Target, a Rad60/SUMO-like domain-containing protein from Aureobasidium pullulans: MTSYATDPEMLEPTITVMLMVEKPISGYERLEIKMRRNSSFGKLASLLRTKFDYAAKHVLQTGDLDEWKIIFDTDTPASLKLEDRAQLRFVRSDIEPLDASKIL

Starting design, an 85-residue minibinder: NSVRIDLRTNRRGRPMTKRETIRRLRREERRLLRAARTRKARRAIREAFDILIEMVRQAENDDLGLIIWLFFDDEGDFIAIIARQ

A model of the two together, with the target as the first chain:
């Protein structure tokens, strides 16, 4: 008899992130997003740009207060070691997002 | 490849209770399962709705007022649930 998914870590394959989407004039649209820990942020960003017409040049960032770091397309919640309910923002950037693999 | 589910009001224009919300979600799940073409897609649908229903059960309010988007990739696998009030 095979038993899989009995490990507590395998029972927690998803994470909730709290996203602020910068609106065109001012303010933020606040979203609660549940996604797999191994799901690509590139896929999420692409979906958000489809749903929010004004967000074509927005980039995902993670952080708090005054310290925000760009999230690249190949990042996942697991690779960034995000904790549940991590704060994200999806904001306009004067600089296009850089793929971390291209920098290294 | 998104599915939009509007849970803000019932057919009489009143806020949905948790029980009404869960019943509606089970109906939507059945509809999507009937349309799914692969075992992988059906598994992803069941996973997404199990997660969503648990979110509803854990909510502190009966009046949730949610718009839900479910996102699946081109292979039918689950990407994300986005909830907005």
């Amino acid at each position: 008899m095979t038993s899989y998914a009995t490990d507590p870590e395998m029972l927690e394959p998803t994470i909730t992130v709290m996203l602020m989407v910068e609106k065109p004039i001012s303010g933020y649209e606040r979203l609660e997003i549940k996604m797999r820990r191994n799901s690509s942020f590139g896929k999420l960003a692409s979906l958000l740009r489809t749903k929010f017409d004004y967000a074509a040049k927005h980039v995902l960032q993670t952080g708090d207060l005054d310290e925000w770091k760009i999230i690249f397309d190949t990042d996942t919640p697991a690779s960034l070691k995000l904790e549940d309910r991590a704060q994200l923002r999806f904001v306009r950037s004067d600089i296009e997002p850089l793929d971390a693999s291209k920098i290294l | 490849n998104s599915v939009r589910i509007d849970l803000r009001t019932n057919r009489r224009g009143r806020p949905m209770t948790k029980r009404e919300t869960i019943r509606r979600l089970r109906r939507e799940e059945r509809r999507l399962l009937r349309a799914a073409r692969t075992r992988k897609a059906r598994r992803a649908i069941r996973e997404a709705f199990d997660i969503l229903i648990e979110m509803v059960r854990q909510a502190e309010n009966d009046d949730l007022g949610l718009i839900i988007w479910l996102f699946f990739d081109d292979e039918g696998d689950f990407i994300a649930i986005i909830a907005r009030q």

The site combines a target strand, running through E32, K34 and R36, with a helix bearing K43, L47 and K51. The binder's third strand pairs with that target strand through backbone hydrogen bonds. Its second strand faces the target helix, and its second helix reaches target T14, K34 and R36. Salt bridges surround nonpolar contacts with target L31, I33 and L47.

Every structure and change in binding here is predicted, not measured. Each variant is made from the best design so far, the incumbent, and compared with it.

## Variant 1: E47→Q

Binder E47, on the second helix, forms a salt bridge with target R36. Is E47→Q worth pursuing for binding?

Result: No, it is predicted to bind worse. Q47 leaves R36 to touch and hydrogen-bond with target E12. These contacts do not establish whether the cost comes from the lost bridge or from something particular to glutamine.

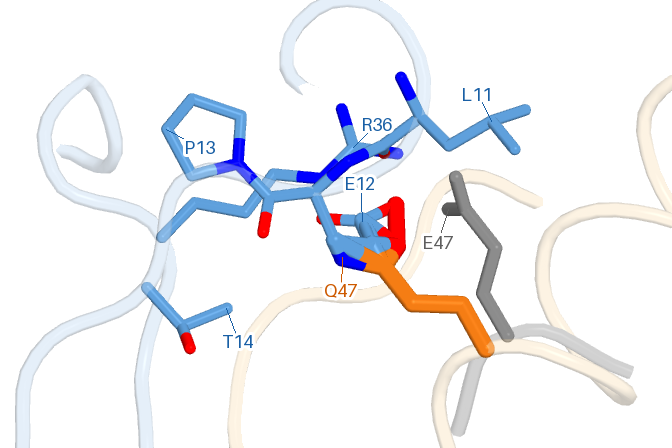
E47→Q, with the old side chain gray, the new one orange, and target residues including E12 and R36 blue. These views use one predicted model apiece and draw its polar contacts as dashes; the text follows the consensus of the predictions, so the two can differ.

## Variant 2: F71→R + I81→V

Binder F71, on the second strand, rests against target L47, while I81, on the third, shares a backbone hydrogen bond with target K34. Would F71→R + I81→V make a stronger or weaker candidate?

Result: Much weaker, the prediction suggests. No reliable pose emerges, so there are no new contacts to interpret. Putting a charge beside leucine may hurt, but neither swap can be blamed alone.

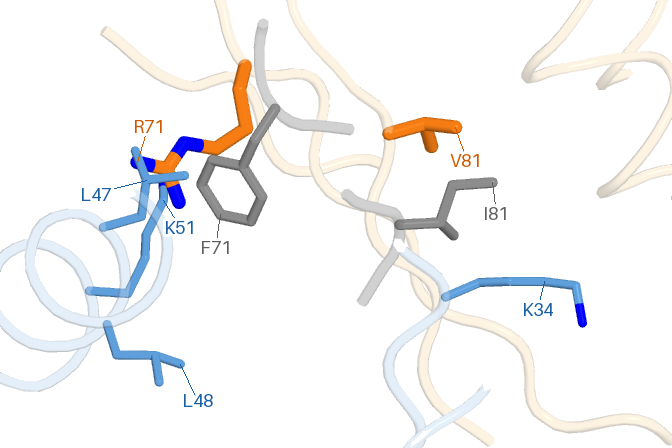
F71→R + I81→V laid onto the earlier pose, with target K34, L47, L48 and K51.

## Variant 3: K40→M + A80→Y

Binder K40, on the second helix, has no steady target contact, and A80, on the third strand, only grazes target I33, K34, M35 and L44. After K40→M + A80→Y, how well does the design bind?

Result: Probably better, as modelled, and both swaps enter the incumbent. M40 makes no lasting contact, while Y80 lies against target K34 and pairs with its backbone. The pose shifts: binder I81 gives up its bond to K34, and D77 gains target S39 and K43. This rearrangement may help, though neither swap earns separate credit.

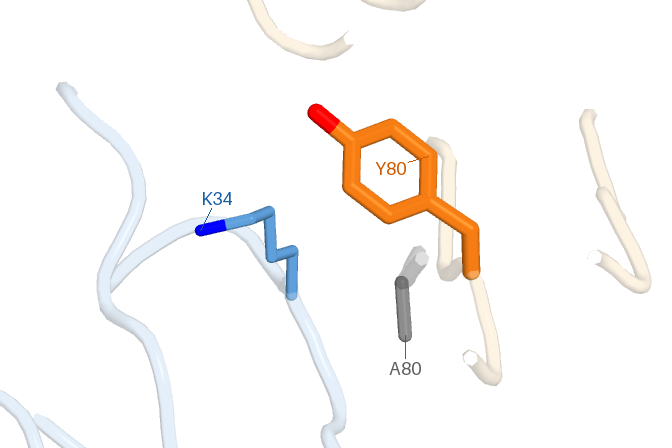
A80→Y beside target K34, with the old binder laid onto the new pose.

## Variant 4: F78→Y

Binder F78, on the third strand, lies against target T14 and R36. Is binding impaired by F78→Y?

Result: Not at all; predicted binding is enhanced, and Y78 is carried forward. The ring keeps both partners, although binder E47 loses its bridge to R36. A hydroxyl may suit these polar surroundings, but no new contact explains the gain.

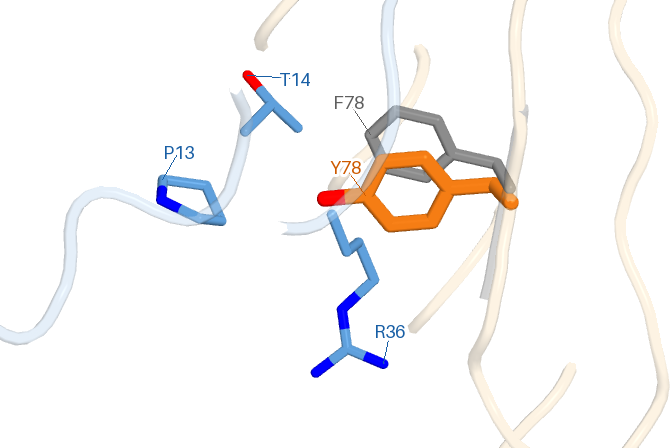
F78→Y with target P13, T14 and R36.

## Variant 5: F71→I

F71→I replaces the binder ring touching target L47 with a branched aliphatic side chain. Should someone ordering it expect better or worse binding than the incumbent's?

Result: Far worse; computed binding drops sharply. I71 still meets L47, while binder I81 takes over from I79 against that leucine. Isoleucine's shape may fit poorly where a flat ring fits well.

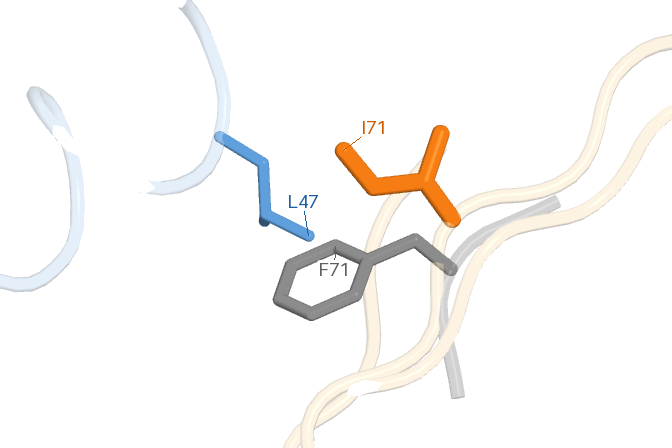
F71→I with target L47.

## Variant 6: D77→Q

Binder D77, on the third strand, forms salt bridges with target R36 and K43, and touches and hydrogen-bonds with S39. Does D77→Q merit pursuing?

Result: No, it is predicted to bind far worse. Q77 merely rests against K43, and the return of binder E47's bridge to R36 does not compensate. A short, negatively charged side chain probably suits this positive patch better than a longer, neutral one.

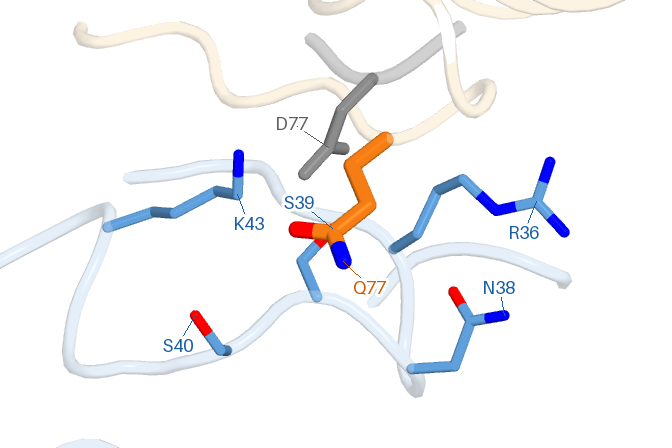
D77→Q with target R36, S39 and K43.

## Variant 7: Y80→A

Binder Y80 both leans on target K34 and pairs with its backbone. Would Y80→A, restoring the original residue, give a stronger or weaker candidate?

Result: Stronger, it seems from the model. A80 keeps the backbone bond, and the binder's second helix regains contacts: E47 with target R36, I51 with T14, and M55 with K34. Removing the ring may let that helix settle closer. The incumbent is now K40→M + F78→Y, so a swap that arrives in a successful pair need not be worth keeping.

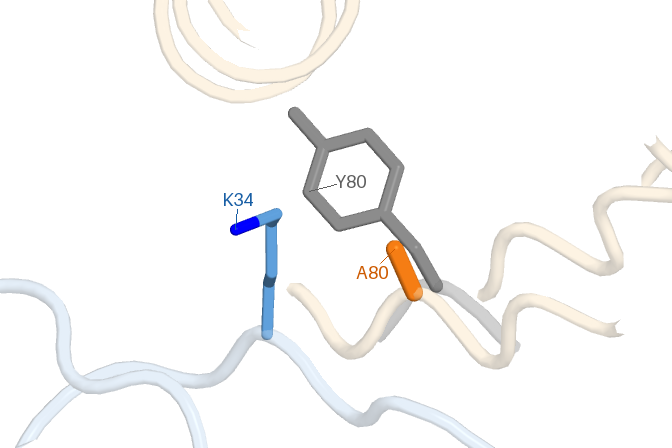
Y80→A with target K34.

## Variant 8: I81→T

Binder I81 now sits against target L31 and I33. How well does the design bind after I81→T?

Result: Probably much less well, by prediction. T81 loses that packing and makes a backbone bond with target K34 in a shifted pose, where binder D77 trades target S39 and K43 for R36. Smaller, polar threonine likely covers the nonpolar patch poorly.

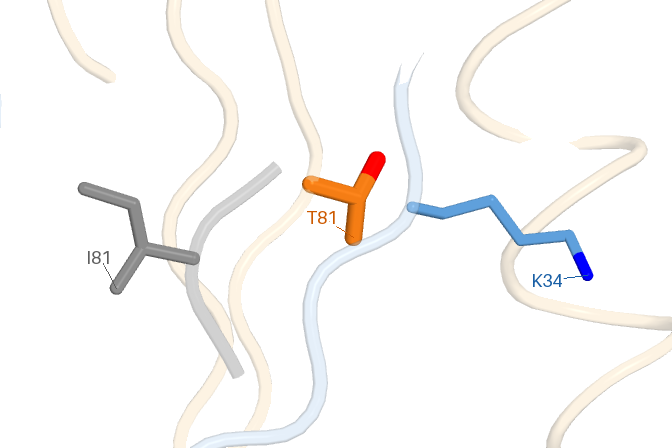
I81→T beside target K34, with the old binder laid onto the new pose.

## Variant 9: E29→R

The binder's own E29, on its first helix, has no regular partner on the target. Does E29→R impair binding?

Result: No, predicted binding is preserved, and the incumbent stays. R29 finds no steady partner either, which probably explains why reversing the charge matters so little.

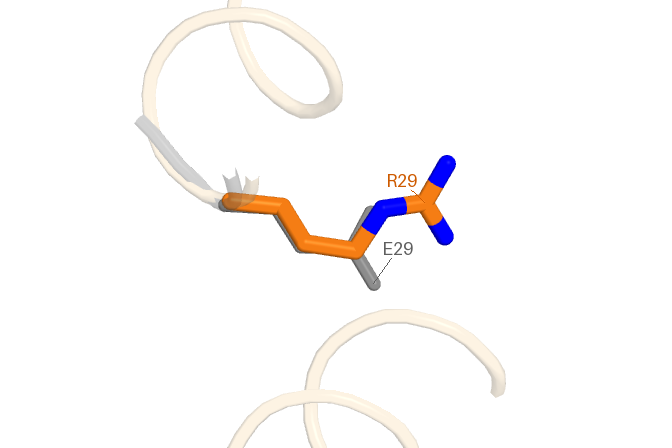
Binder E29→R, with no target residue near enough to draw.

## Variant 10: A80→E + I82→P

Binder A80 pairs with the backbone of target K34. Further along the strand, I82 pairs with that of target E32 and touches both E32 and K34. Would A80→E + I82→P bind better or worse than the incumbent?

Result: Worse; modelled binding falls a long way. E80 keeps its backbone bond and leans on K34, but P82 only brushes target L31 and E32, and binder R84 loses its bridge to E32. Proline lacks the backbone NH used in strand pairing, making it the likelier cause, though the swaps are not separated.

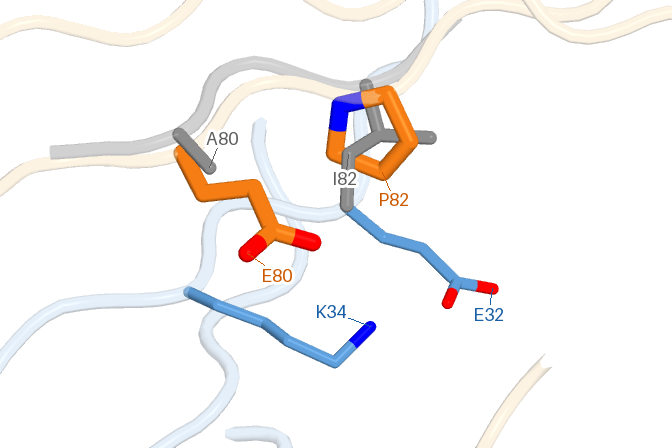
A80→E + I82→P with target E32 and K34.

## Variant 11: I79→E

Binder I79, on the third strand, nestles against K43, L44 and L47 of the target helix. Is I79→E worth taking further?

Result: No, its predicted binding is far worse. The binder adopts a different pose, with E79 touching target R36, hydrogen-bonding to S39 and forming a salt bridge with K43. These polar contacts apparently cannot replace a hydrophobic anchor against the leucines.

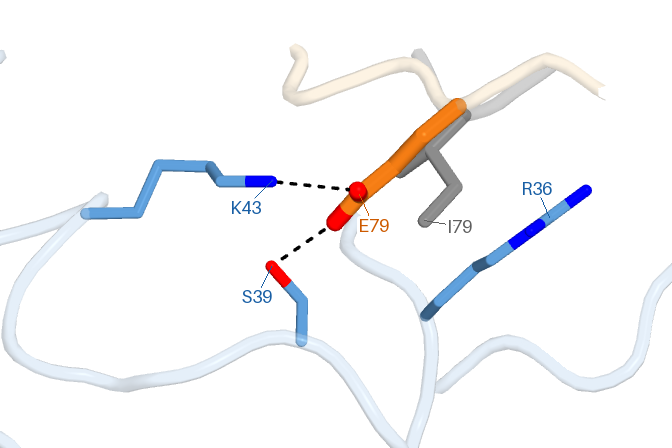
I79→E with target R36, S39 and K43, the old binder laid onto the new pose.

## Variant 12: F71→M

F71→M exchanges the binder ring against target L47 for a flexible, unbranched side chain. Is this a stronger or weaker candidate?

Result: Neither; it seems equivalent in the model, and F71 stays. M71 maintains the L47 contact, perhaps because methionine can bend into a space that isoleucine fits poorly.

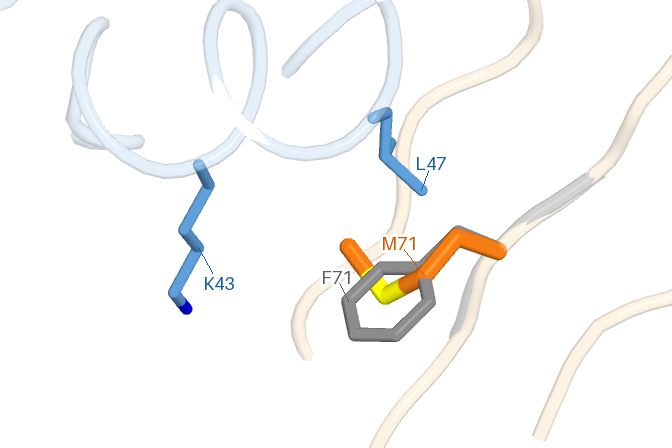
F71→M with target K43 and L47.

## Variant 13: F71→L

At the same binder position facing target L47, F71→L introduces a side chain that branches one carbon further out than isoleucine. How well does this design bind?

Result: Probably far less well, the calculation says. L71 still touches L47, but the pose shifts. Binder D77 loses target S39 and K43, and Y78 loses its hydrogen bond to target T14, although new polar contacts form. Branched aliphatic shapes seem to unsettle the fit here, however hydrophobic they are.

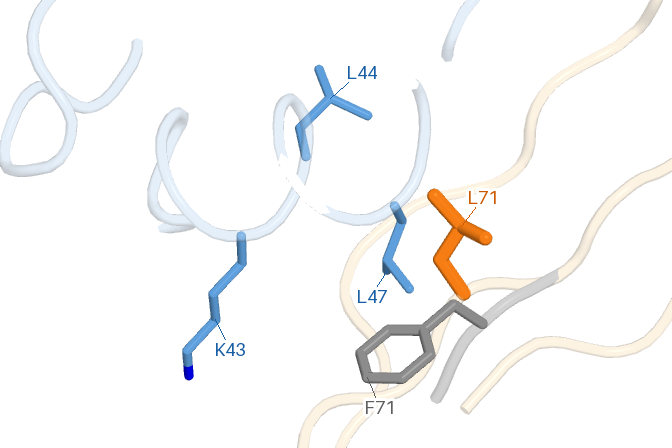
F71→L with target K43, L44 and L47.

## Variant 14: Y78→E

In the incumbent, Y78 hydrogen-bonds to target T14 and lies against R36. Is binding impaired by Y78→E?

Result: Yes, severely, according to the prediction, and no dependable pose is found. Glutamate could in principle pair with arginine, but this position probably needs the broad surface of a ring, which phenylalanine and tyrosine both supply.

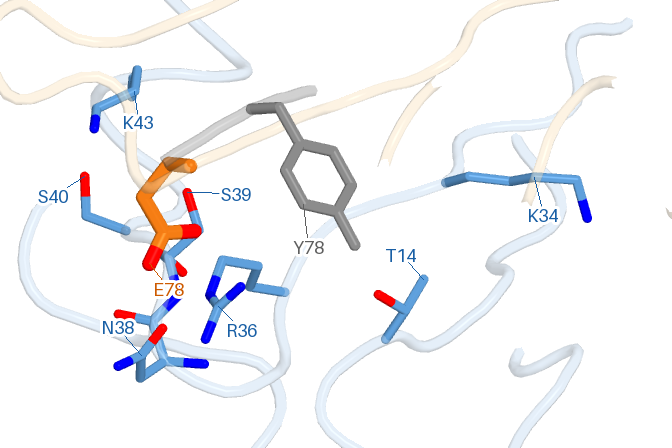
Y78→E laid onto the earlier pose, with target residues including T14, K34 and R36.

## Variant 15: R84→S

Binder R84, at the end of the third strand, forms a salt bridge with target E32. If you order R84→S, should you expect better or worse binding?

Result: Worse; computed binding drops steeply. S84 scarcely reaches target R30 and L31. The pose shifts, with binder D77 moving from target S39 and K43 to R36, and I79 losing target L44. The long, positive arginine may help hold the paired strands in position.

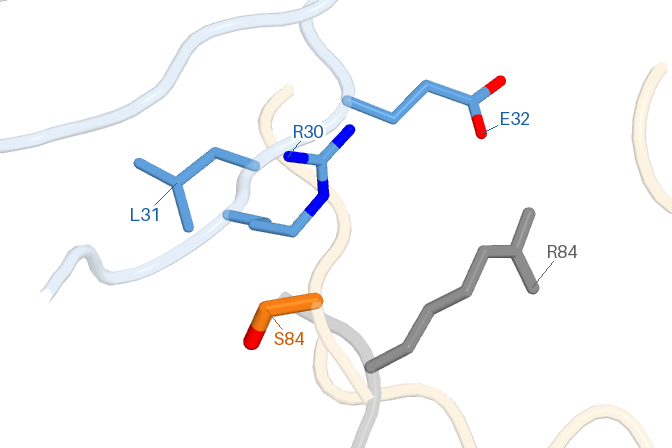
R84→S with target R30, L31 and E32.

## Variant 16: E47→S

Binder E47 bridges to target R36 in the incumbent, as in the starting design. Is E47→S worth pursuing?

Result: Not for binding, which is predicted to be essentially unchanged, so E47 stays. S47 has no steady target contact, suggesting that the bridge is dispensable in this design.

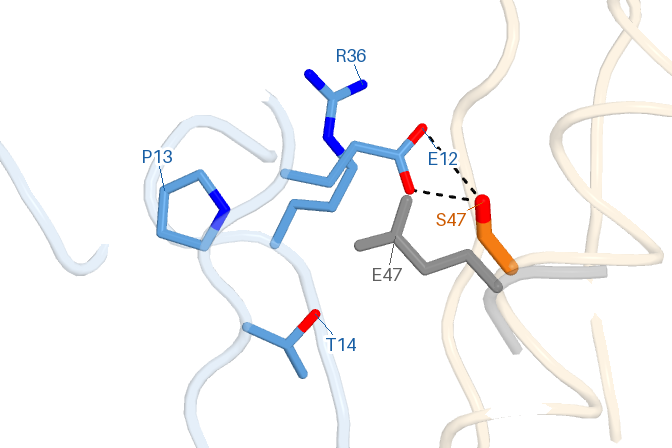
E47→S with target E12, P13, T14 and R36.

## Variant 17: E47→W

E47→W replaces that same binder glutamate, the partner of target R36, with a bulky ring. Does it make a stronger or weaker candidate?

Result: Neither; the two appear equivalent in prediction, and the incumbent stands. W47 only skims target L11, so this position seems to have room for large and small residues alike. Glutamine's cost arises in the starting design, and the contacts do not explain the difference.

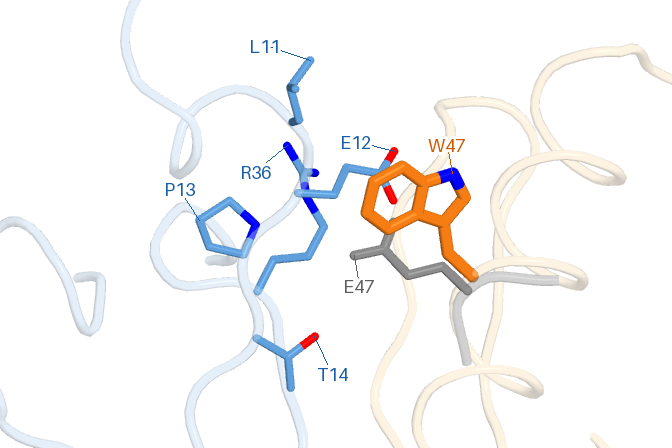
E47→W with target residues including L11 and R36.

## Variant 18: A80→I

Binder A80 meets target K34 through a backbone hydrogen bond. After A80→I, how well does the design bind?

Result: Probably about as well as before, as modelled, so A80 remains. I80 keeps the bond and adds packing against K34, while binder M55 loses its own. Binder G76 and D77 also gain contacts with target R36. A larger side chain here may largely trade one contact for another.

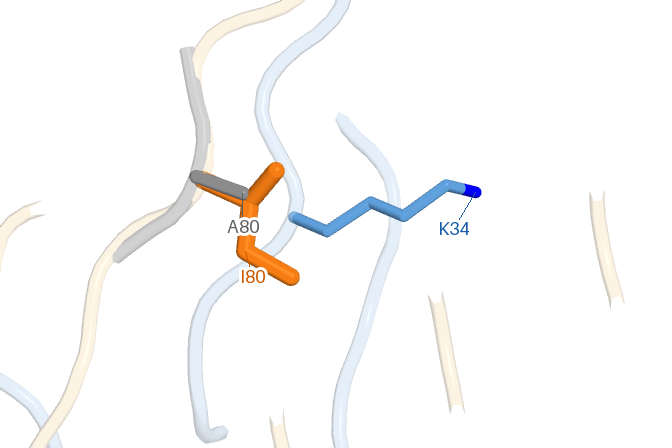
A80→I with target K34.

## Variant 19: F71→H + A83→G

Binder F71 rests on target L47, while A83, on the third strand, makes only glancing contact with target E29 and L31. Does F71→H + A83→G impair binding?

Result: No, computed binding is preserved, though neither swap is adopted. H71 holds the L47 contact and G83 just brushes L31. Histidine's flat ring may stand in for phenylalanine, but the two swaps could also offset each other.

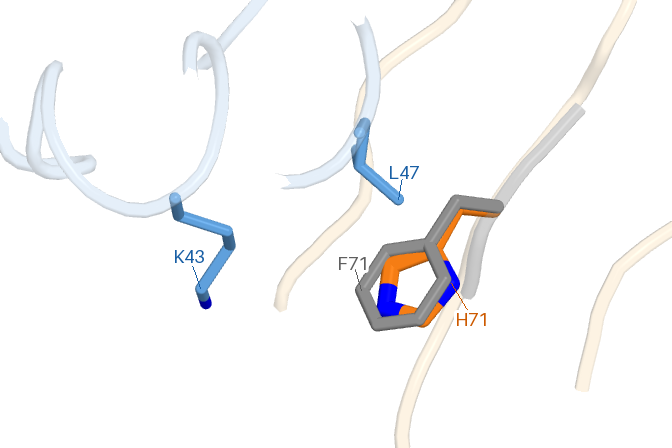
F71→H with target K43 and L47.

## What this target wants

The best design overall is variant 7, which carries K40→M + F78→Y. It is predicted to bind far better than the starting design, with a confidently modelled interface.

Final sequence: NSVRIDLRTNRRGRPMTKRETIRRLRREERRLLRAARTRMARRAIREAFDILIEMVRQAENDDLGLIIWLFFDDEGDYIAIIARQ

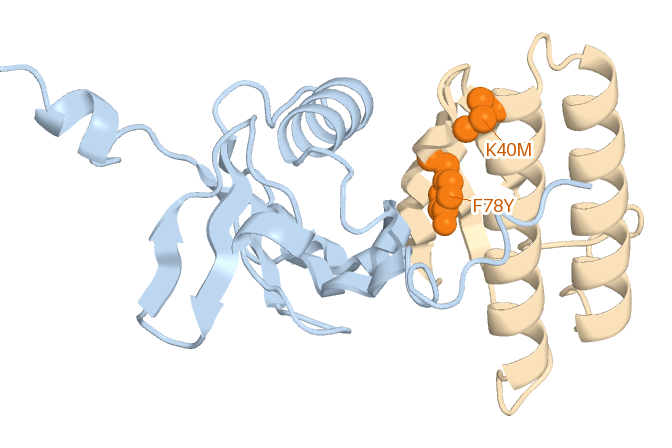
The final complex, with the target pale blue, the binder pale orange, and side chains that differ from the start as orange spheres.

The predictions favor a binder whose third strand carries the interface, pairing through the backbone at positions 80 and 82 with target K34 and E32. Alanine suffices at 80 and isoleucine is tolerated, while tyrosine does less well. Hydrophobic I79 covers target L44 and L47, and I81 covers target L31 and I33.

Around this core, they favor an acidic D77 for target S39 and K43, an aromatic residue at 78, preferably tyrosine, for target T14 and R36, and a positive R84 for target E32. At binder position 71, shape appears decisive: phenylalanine and methionine suit target L47, as may histidine, seen only alongside another swap. Binder positions 29 and 47 tolerate the swaps tried in the final design. M40 has no steady contact, and its own contribution is never isolated.

The predictions argue against isoleucine or leucine at 71, polar replacements at 79 or 81, glutamate at 78, and removing the charge at 77 or 84. Arginine at 71 and proline at 82 are also suspect, though each appears only in a pair.